The target is a bacterial transglycosylase SLT domain-containing protein.

Target sequence: MVLFGLAAASAPARAQESCTPYILAMEGAFGIPRGMLLAIAQTESGGKGDPYPWALNVGGTPMFPSSLAAMKAAIEDNGGGESPNIDVGCMQISLRYHKQTLPDYTLIFQPQYNVIYGAYFLRRLFNKYGNWLQAIAHYHSSDPDRQFAYACRVLERLKKIRGQGAEPIEVCASG

Starting nanobody, numbered sequentially along the chain: DVQLVESGGGLVQPGGSLRLSCAASESLSSIPYVAWYRQGPGEQRELVAVIALNGNIGYADSVKGRFTISRDNAKNMVYLLMSNLRPEDTAVYYCNRVLSVPWGQGTQVTVSS

The predicted pose of the binder on its target:
Amino acid sequence: MVLFGLAAASAPARAQESCTPYILAMEGAFGIPRGMLLAIAQTESGGKGDPYPWALNVGGTPMFPSSLAAMKAAIEDNGGGESPNIDVGCMQISLRYHKQTLPDYTLIFQPQYNVIYGAYFLRRLFNKYGNWLQAIAHYHSSDPDRQFAYACRVLERLKKIRGQGAEPIEVCASG
Amino acid sequence: DVQLVESGGGLVQPGGSLRLSCAASESLSSIPYVAWYRQGPGEQRELVAVIALNGNIGYADSVKGRFTISRDNAKNMVYLLMSNLRPEDTAVYYCNRVLSVPWGQGTQVTVSS
Repeated sequence: MVLFGLAAASAPARAQESCTPYILAMEGAFGIPRGMLLAIAQTESGGKGDPYPWALNVGGTPMFPSSLAAMKAAIEDNGGGESPNIDVGCMQISLRYHKQTLPDYTLIFQPQYNVIYGAYFLRRLFNKYGNWLQAIAHYHSSDPDRQFAYACRVLERLKKIRGQGAEPIEVCASG
Repeated sequence: DVQLVESGGGLVQPGGSLRLSCAASESLSSIPYVAWYRQGPGEQRELVAVIALNGNIGYADSVKGRFTISRDNAKNMVYLLMSNLRPEDTAVYYCNRVLSVPWGQGTQVTVSS
């Protein structure tokens, strides 16, 4: 239990330090290829290694509050508008784009629900576009200029997660 | 609006088994994802299992191999079969659509010798 410090082994730190178990469960439930949701989570909030439950991006500026309470405070300080430019949690759920589809958007501040929504959103993108490259590309941004580079970063992470060596990602080769 | 109501909780000894039921008031086929959650004394509510309309399943690590979620769309039922129960499984169990509020009353499971 490297990331949880000296917490008691029989009572793991609930939803405080790791999204990974929930990510793996939701890959199964949502029919997402093994490791793909984890690859997205690592790309979105894994600047410290594993996906970080309290990660924020406020107007393009990353923040890493130390707790749920600190994260909520930062969101309150910066989220006064109807469409705040804030991405939340392990899966970096955009309040700007997703707040209206959630009956209670504050649920995604909890790591379990953050992961569930990320999985739900990725599955919706696959259903819409019919392939995983496009689903991944659209996960992060509606901006076409950024989608391809993002998808390629996720796919490189996926290769590492699966232990796949030098398999070329043909569409990611610069031409 | 489809309501989901939990039942089947009770007192059981460690190592025992129990089956929880989640009854939908209308067509369960209209609900793509149903989840069981639980909340132990003084704890946050946590995901236990999720089942999709097409039968895909995800489990929390803490229950994998011991719990089985299933759904019967014709009978509008979702079930949670709990086996090899431990004292730490003691909680109020809730079924709900994923990402949905409000929560029902839940059903109490108590595992104690």

All structures and effects described here come from a structural model and are plausible predictions that no experiment has verified.

The first step is Y33S/G58W. In the starting nanobody, Tyr33 of CDR1 rests against target Phe30, while Gly58 of CDR2 grazes target Ala25 and Ala29. Predicted binding is much weaker, and the pair is discarded. The variant has no reliable pose. Serine removes an aromatic contact and tryptophan may crowd the target helix, but the two effects cannot be separated.

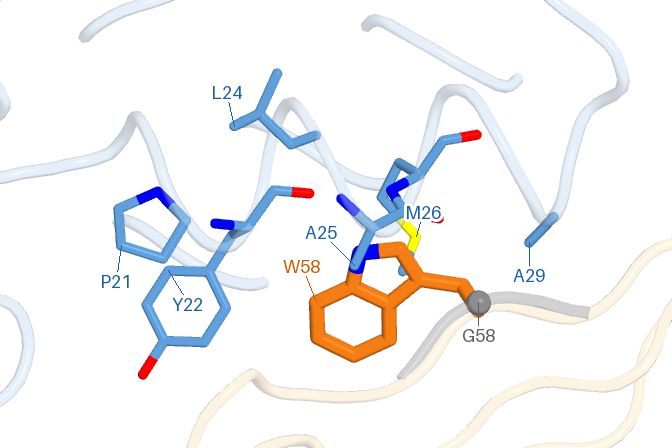
G58W overlaid on the earlier pose near target Ala25, Met26 and Ala29, with the old side chain in gray, the new one in orange and target residues in blue. Here and below, any dashes link polar atoms that lie close in one sampled model; the discussion ignores those that don't recur across predictions.

Step 2, V101L, lengthens a CDR3 side chain that lightly touches Asp104 in a target loop. Computed binding goes down, so the starting design stays in place. The model cannot position the variant with confidence. Leucine is hydrophobic like valine, which suggests that its length or branching is the difficulty.

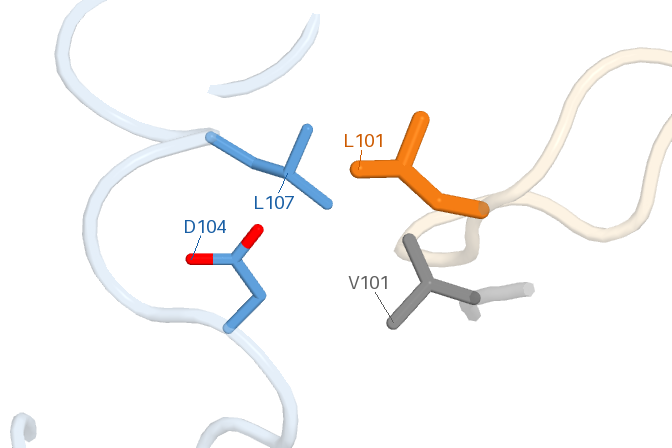
V101L beside target Asp104 and Leu107.

Step 3 introduces P32D in CDR1, where the proline has no steady contact with the target. The calculation strongly favors this mutation, and the variant becomes the best design so far. Asp32 makes no lasting contact either, so direct contacts do not explain the gain. Replacing the rigid proline may let the loop present the neighboring Tyr33 more suitably.

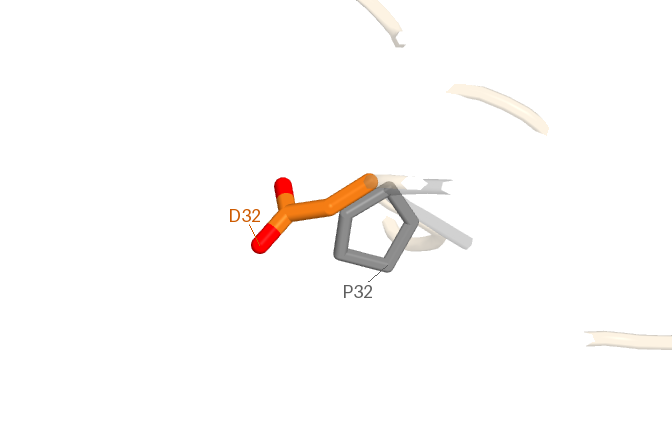
P32D, with no target residue close enough to be drawn.

Step 4, on the P32D background, is V50E/N56D in CDR2. Val50 packs against target Met26 and Ala29, and Asn56 also lies against Ala29. Computed binding falls sharply, and neither mutation is kept. No dependable pose emerges. Carboxylates are costly to strip of water, and these nonpolar target side chains offer no compensating charge, although either mutation could be responsible.

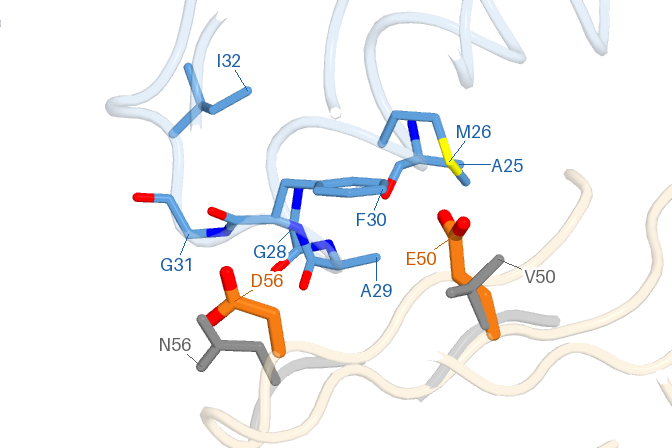
V50E/N56D overlaid on the earlier pose near target Met26, Ala29 and Phe30.

Step 5 applies V101L to the P32D design, in which Val101 brushes target Pro103, Asp104 and Leu107. Predicted binding is far weaker, and valine stays. Leu101 does pack against Pro103 and Asp104, so closer local contact does not ensure a better complex. The longer side chain may disturb how the rest of CDR3 sits.

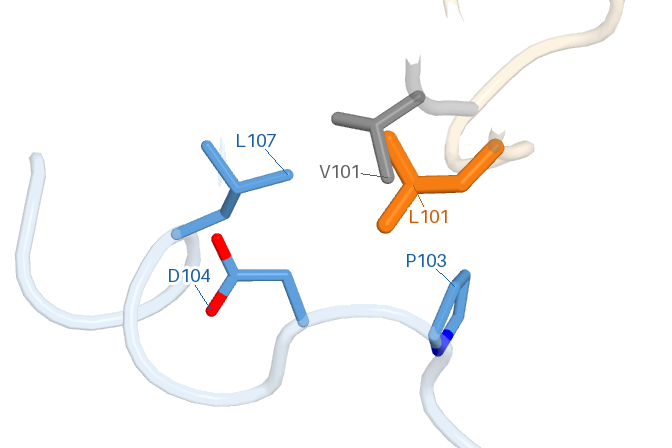
V101L next to target Pro103, Asp104 and Leu107.

In step 6, A52W replaces a small CDR2 residue that only just reaches target Ala29. The mutation is heavily disfavored by the calculation and is dropped. The complex has no well-defined arrangement, probably because the space beside the target helix cannot take an indole ring.

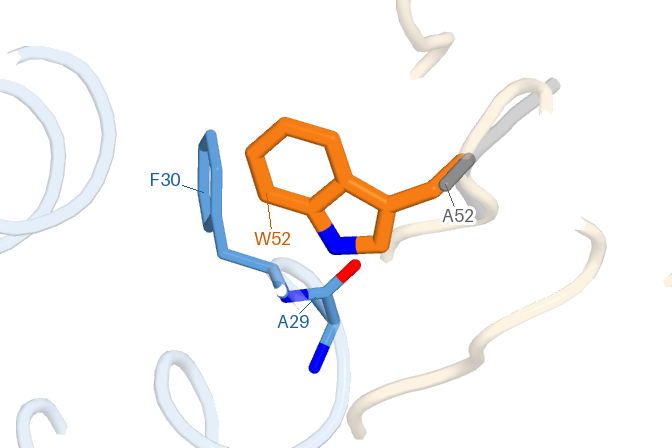
A52W overlaid on the earlier pose beside target Ala29 and Phe30.

Step 7 is N56H/I57K, in CDR2. Asn56 sits against target Ala29, and Ile57 skims Gly28 and Ala29. Computed binding drops steeply, and the pair is set aside. The pose shifts, leaving His56 in marginal contact with target Ala29, Phe30 and Gly31, and Lys57 without a steady partner. Nanobody Val50 trades target Met26 for Phe30, and Val98 gains target Tyr120. In the framework, Tyr37 loses its packing on target Tyr113, and Leu47 loses its backbone hydrogen bond to target Gln112. The new contacts apparently fail to make up for those lost.

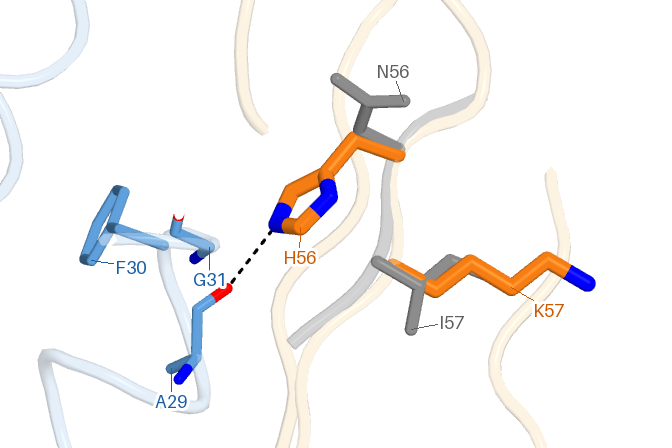
N56H/I57K near target Ala29, Phe30 and Gly31, with the old binder overlaid on the new pose.

Step 8, Y33F, removes only the hydroxyl from the CDR1 tyrosine that packs against target Phe30. Predicted binding is much weaker, and tyrosine is retained. Even with the ring preserved, the model finds no convincing pose. This implies a role for the hydroxyl, though the contacts identify no hydrogen-bond partner for it on the target.

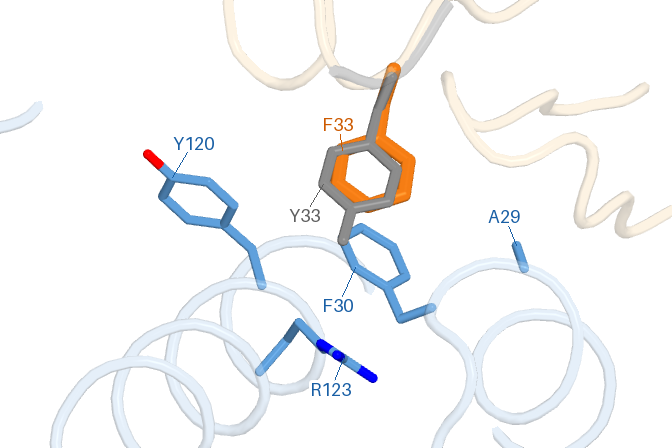
Y33F with target Phe30, Tyr120 and Arg123.

In step 9, G58K adds a long, charged side chain where the CDR2 glycine passes close to target Ala25 and Ala29. The calculation strongly disfavors it, so Gly58 remains. The variant cannot be placed reliably. As with tryptophan, a likely cause is lack of room against the helix, although CDR2 may also need the backbone freedom of glycine.

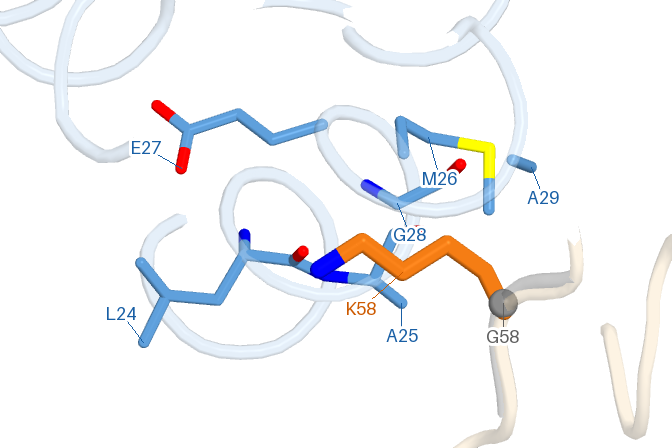
G58K overlaid on the earlier pose along target Ala25, Met26 and Ala29.

Step 10 makes L99S in CDR3. In the best design so far, Leu99 nestles among target Tyr113, Ile116, Tyr117 and Tyr120. Computed binding goes down by a wide margin, and the mutation is rejected. No trustworthy pose remains. A short, polar serine probably leaves this largely hydrophobic surface uncovered.

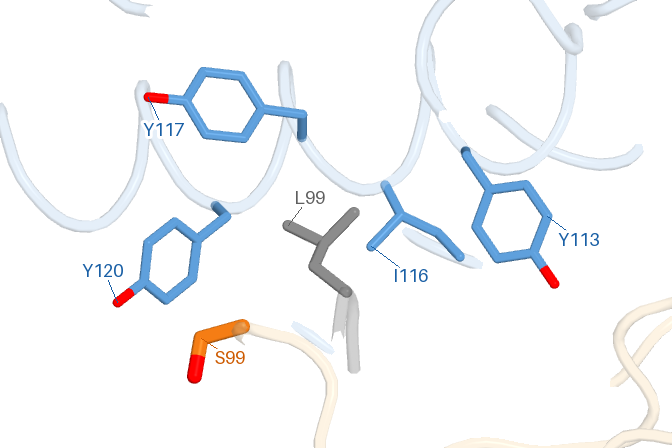
L99S overlaid on the earlier pose among target Tyr113, Ile116, Tyr117 and Tyr120.

Step 11, V101R, changes the CDR3 valine that lightly contacts target Pro103, Asp104 and Leu107. The result is much weaker predicted binding, and arginine is not adopted. Although it could in principle pair with Asp104, the model gives no confident placement. Together with the leucine results, this suggests that the position suits a compact side chain.

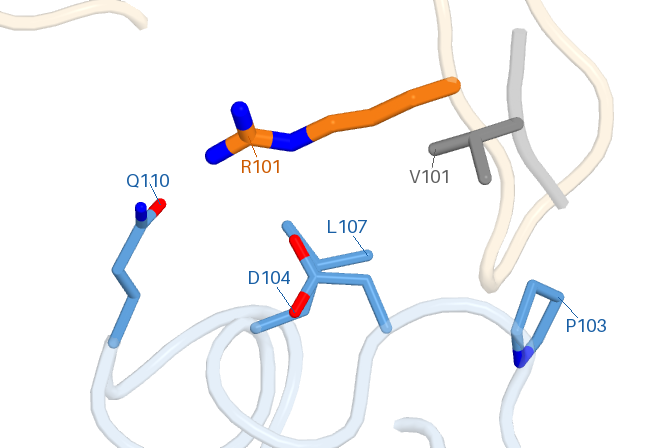
V101R near target Pro103, Asp104, Leu107 and Gln110.

Step 12 combines G58S/L99R. Gly58 grazes target Ala25 and Ala29, while Leu99 packs against target Tyr113, Ile116, Tyr117 and Tyr120. The pair is strongly disfavored by the calculation and goes no further. Its binding mode is unresolved. Arginine brings a charge to a hydrophobic site, and even serine may be too large at position 58, but neither is tested alone.

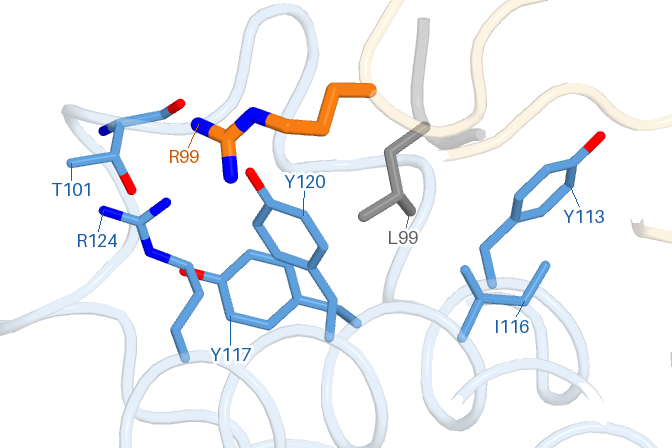
L99R overlaid on the earlier pose near target Tyr113, Ile116, Tyr117 and Tyr120.

Step 13 is I57Y/L99Y. Ile57 in CDR2 makes faint contact with target Gly28 and Ala29, and Leu99 in CDR3 covers target Ile116 and the surrounding tyrosines. Computed binding declines sharply, leaving the best design so far unchanged. The model settles on no clear pose. Either ring could be too bulky for its site.

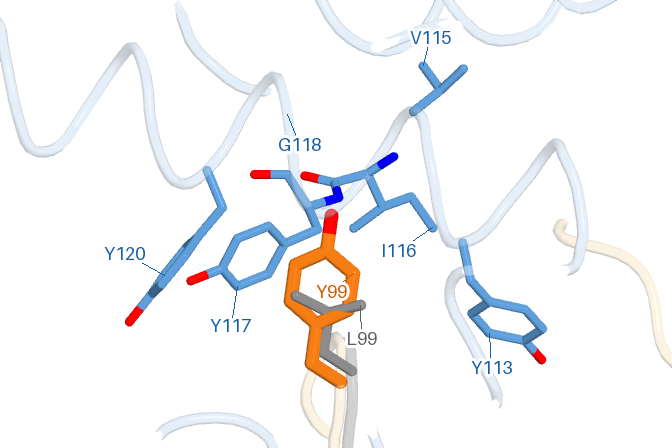
L99Y overlaid on the earlier pose beside target Tyr113, Ile116, Tyr117 and Tyr120.

In step 14, Y33M exchanges the CDR1 ring that lies on target Phe30 for a flexible, nonpolar chain. Predicted binding is far weaker, and Tyr33 is kept. The variant lacks a credible pose. Since phenylalanine also fares poorly, hydrophobicity alone seems insufficient here, and the site may need both the ring and its hydroxyl.

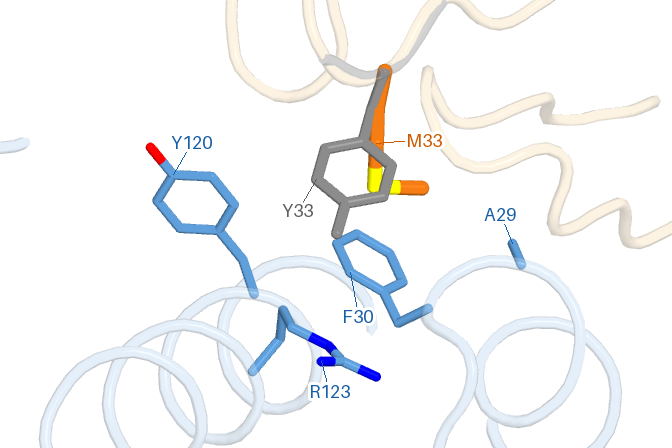
Y33M overlaid on the earlier pose near target Phe30, Tyr120 and Arg123.

Step 15, V98A, trims the CDR3 valine that presses against target Ile116. The calculation disfavors the mutation by a large margin, and it is discarded. The docked arrangement becomes uncertain. Alanine is probably too short to maintain the contact, and the branched valine may also help to shape the loop.

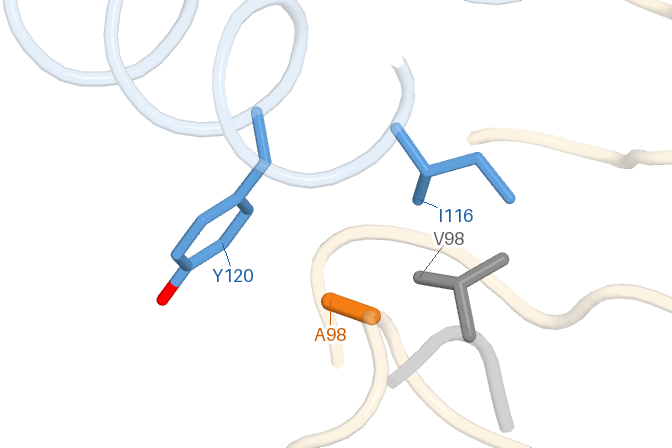
V98A beside target Ile116 and Tyr120.

Step 16 introduces L99F at the CDR3 leucine that contacts target Tyr113, Ile116, Tyr117 and Tyr120. Computed binding goes down markedly, so leucine stays. Phe99 still packs against Ile116 and Tyr117 but no longer against Tyr113 or Tyr120. Given the other variants at this position, the site appears to need the branched shape of leucine as well as its nonpolar character.

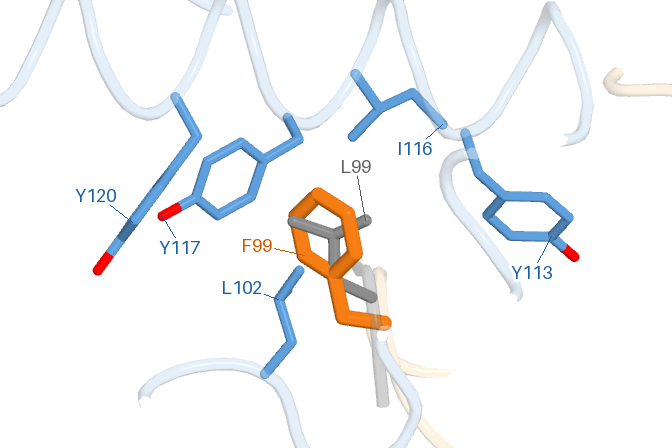
L99F among target Tyr113, Ile116, Tyr117 and Tyr120.

Step 17 pairs Y33M/V98I, altering the CDR1 residue that rests on target Phe30 and the CDR3 residue that rests on target Ile116. Predicted binding is much weaker, and both mutations are dropped. There is no reliable pose to inspect. Y33M is strongly disfavored on its own, so the result says little about isoleucine at position 98.

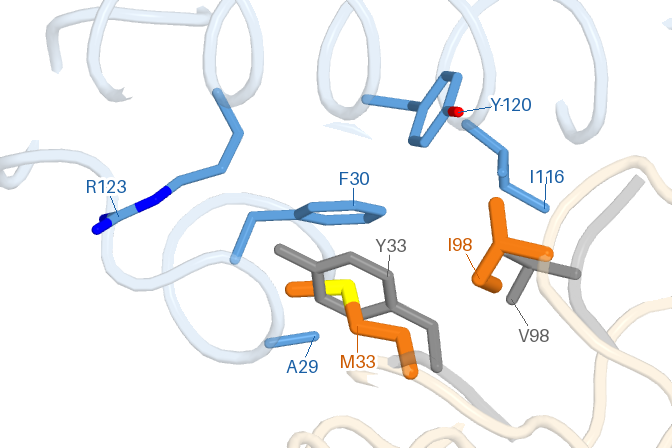
Y33M/V98I with target Phe30, Ile116 and Tyr120.

Step 18 is I57T/Y59A, in CDR2. Ile57 skims target Gly28 and Ala29, and Tyr59 only brushes target Ala25. Computed binding goes up, and the variant replaces the best design so far. Thr57 forms a backbone-to-backbone hydrogen bond with target Ala29, while Ala59 keeps a light contact with Ala25. Smaller side chains may let this strand settle against the helix, but neither mutation can be credited alone.

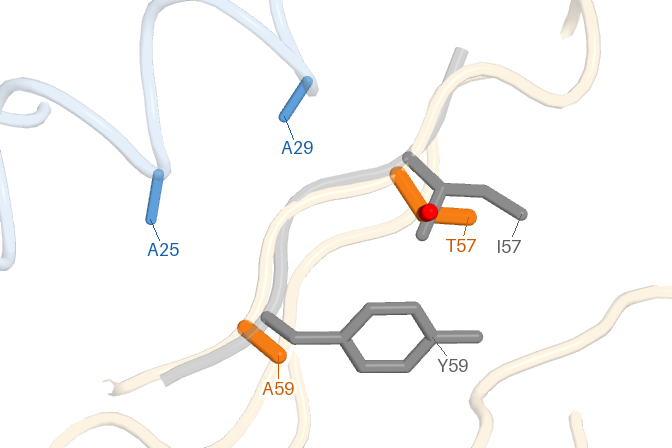
I57T/Y59A beside target Ala25 and Ala29.

The best design overall carries P32D/I57T/Y59A. Its predicted binding is much stronger than that of the starting nanobody, and its modelled interface is moderately confident.

Final sequence: DVQLVESGGGLVQPGGSLRLSCAASESLSSIDYVAWYRQGPGEQRELVAVIALNGNTGAADSVKGRFTISRDNAKNMVYLLMSNLRPEDTAVYYCNRVLSVPWGQGTQVTVSS

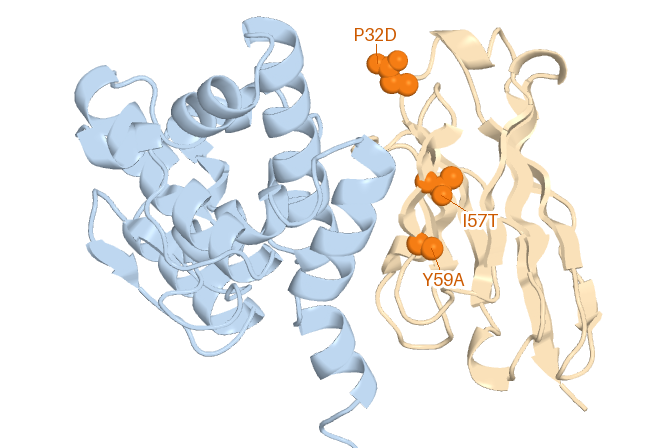
The whole final complex, with the target in pale blue, the binder in pale orange and the side chains that differ from the start as orange spheres.

The predictions favor a binder that covers two largely hydrophobic helical patches with closely fitting side chains. On the patch around target Met26, Ala29 and Phe30, they favor tyrosine at nanobody position 33, the nonpolar Val50 and the neutral Asn56, with small residues at 52 and 58 and a backbone hydrogen bond from Thr57. On the patch around target Tyr113, Ile116 and Tyr117, they favor the branched aliphatic Val98 and Leu99, while the compact Val101 packs against Pro103 and Asp104 in the nearby target loop.

The nanobody framework also contributes, although no step mutates it. Tyr37 and Trp103 lie against target Tyr113, Arg45 makes a backbone hydrogen bond to target Gln112, and Leu47 bridges the patches by contacting target Tyr22, Met26, Gln112 and Ile116.

The calculation disfavors added bulk at nanobody positions 52, 58 and 101, smaller side chains at 98 and 99, an aromatic ring at 99, and loss of the Tyr33 hydroxyl. Variants that bring charge to the hydrophobic patches also fare poorly. The predicted gains come from positions where the original side chains make little or no contact: aspartate in place of Pro32, and the smaller threonine and alanine together at 57 and 59.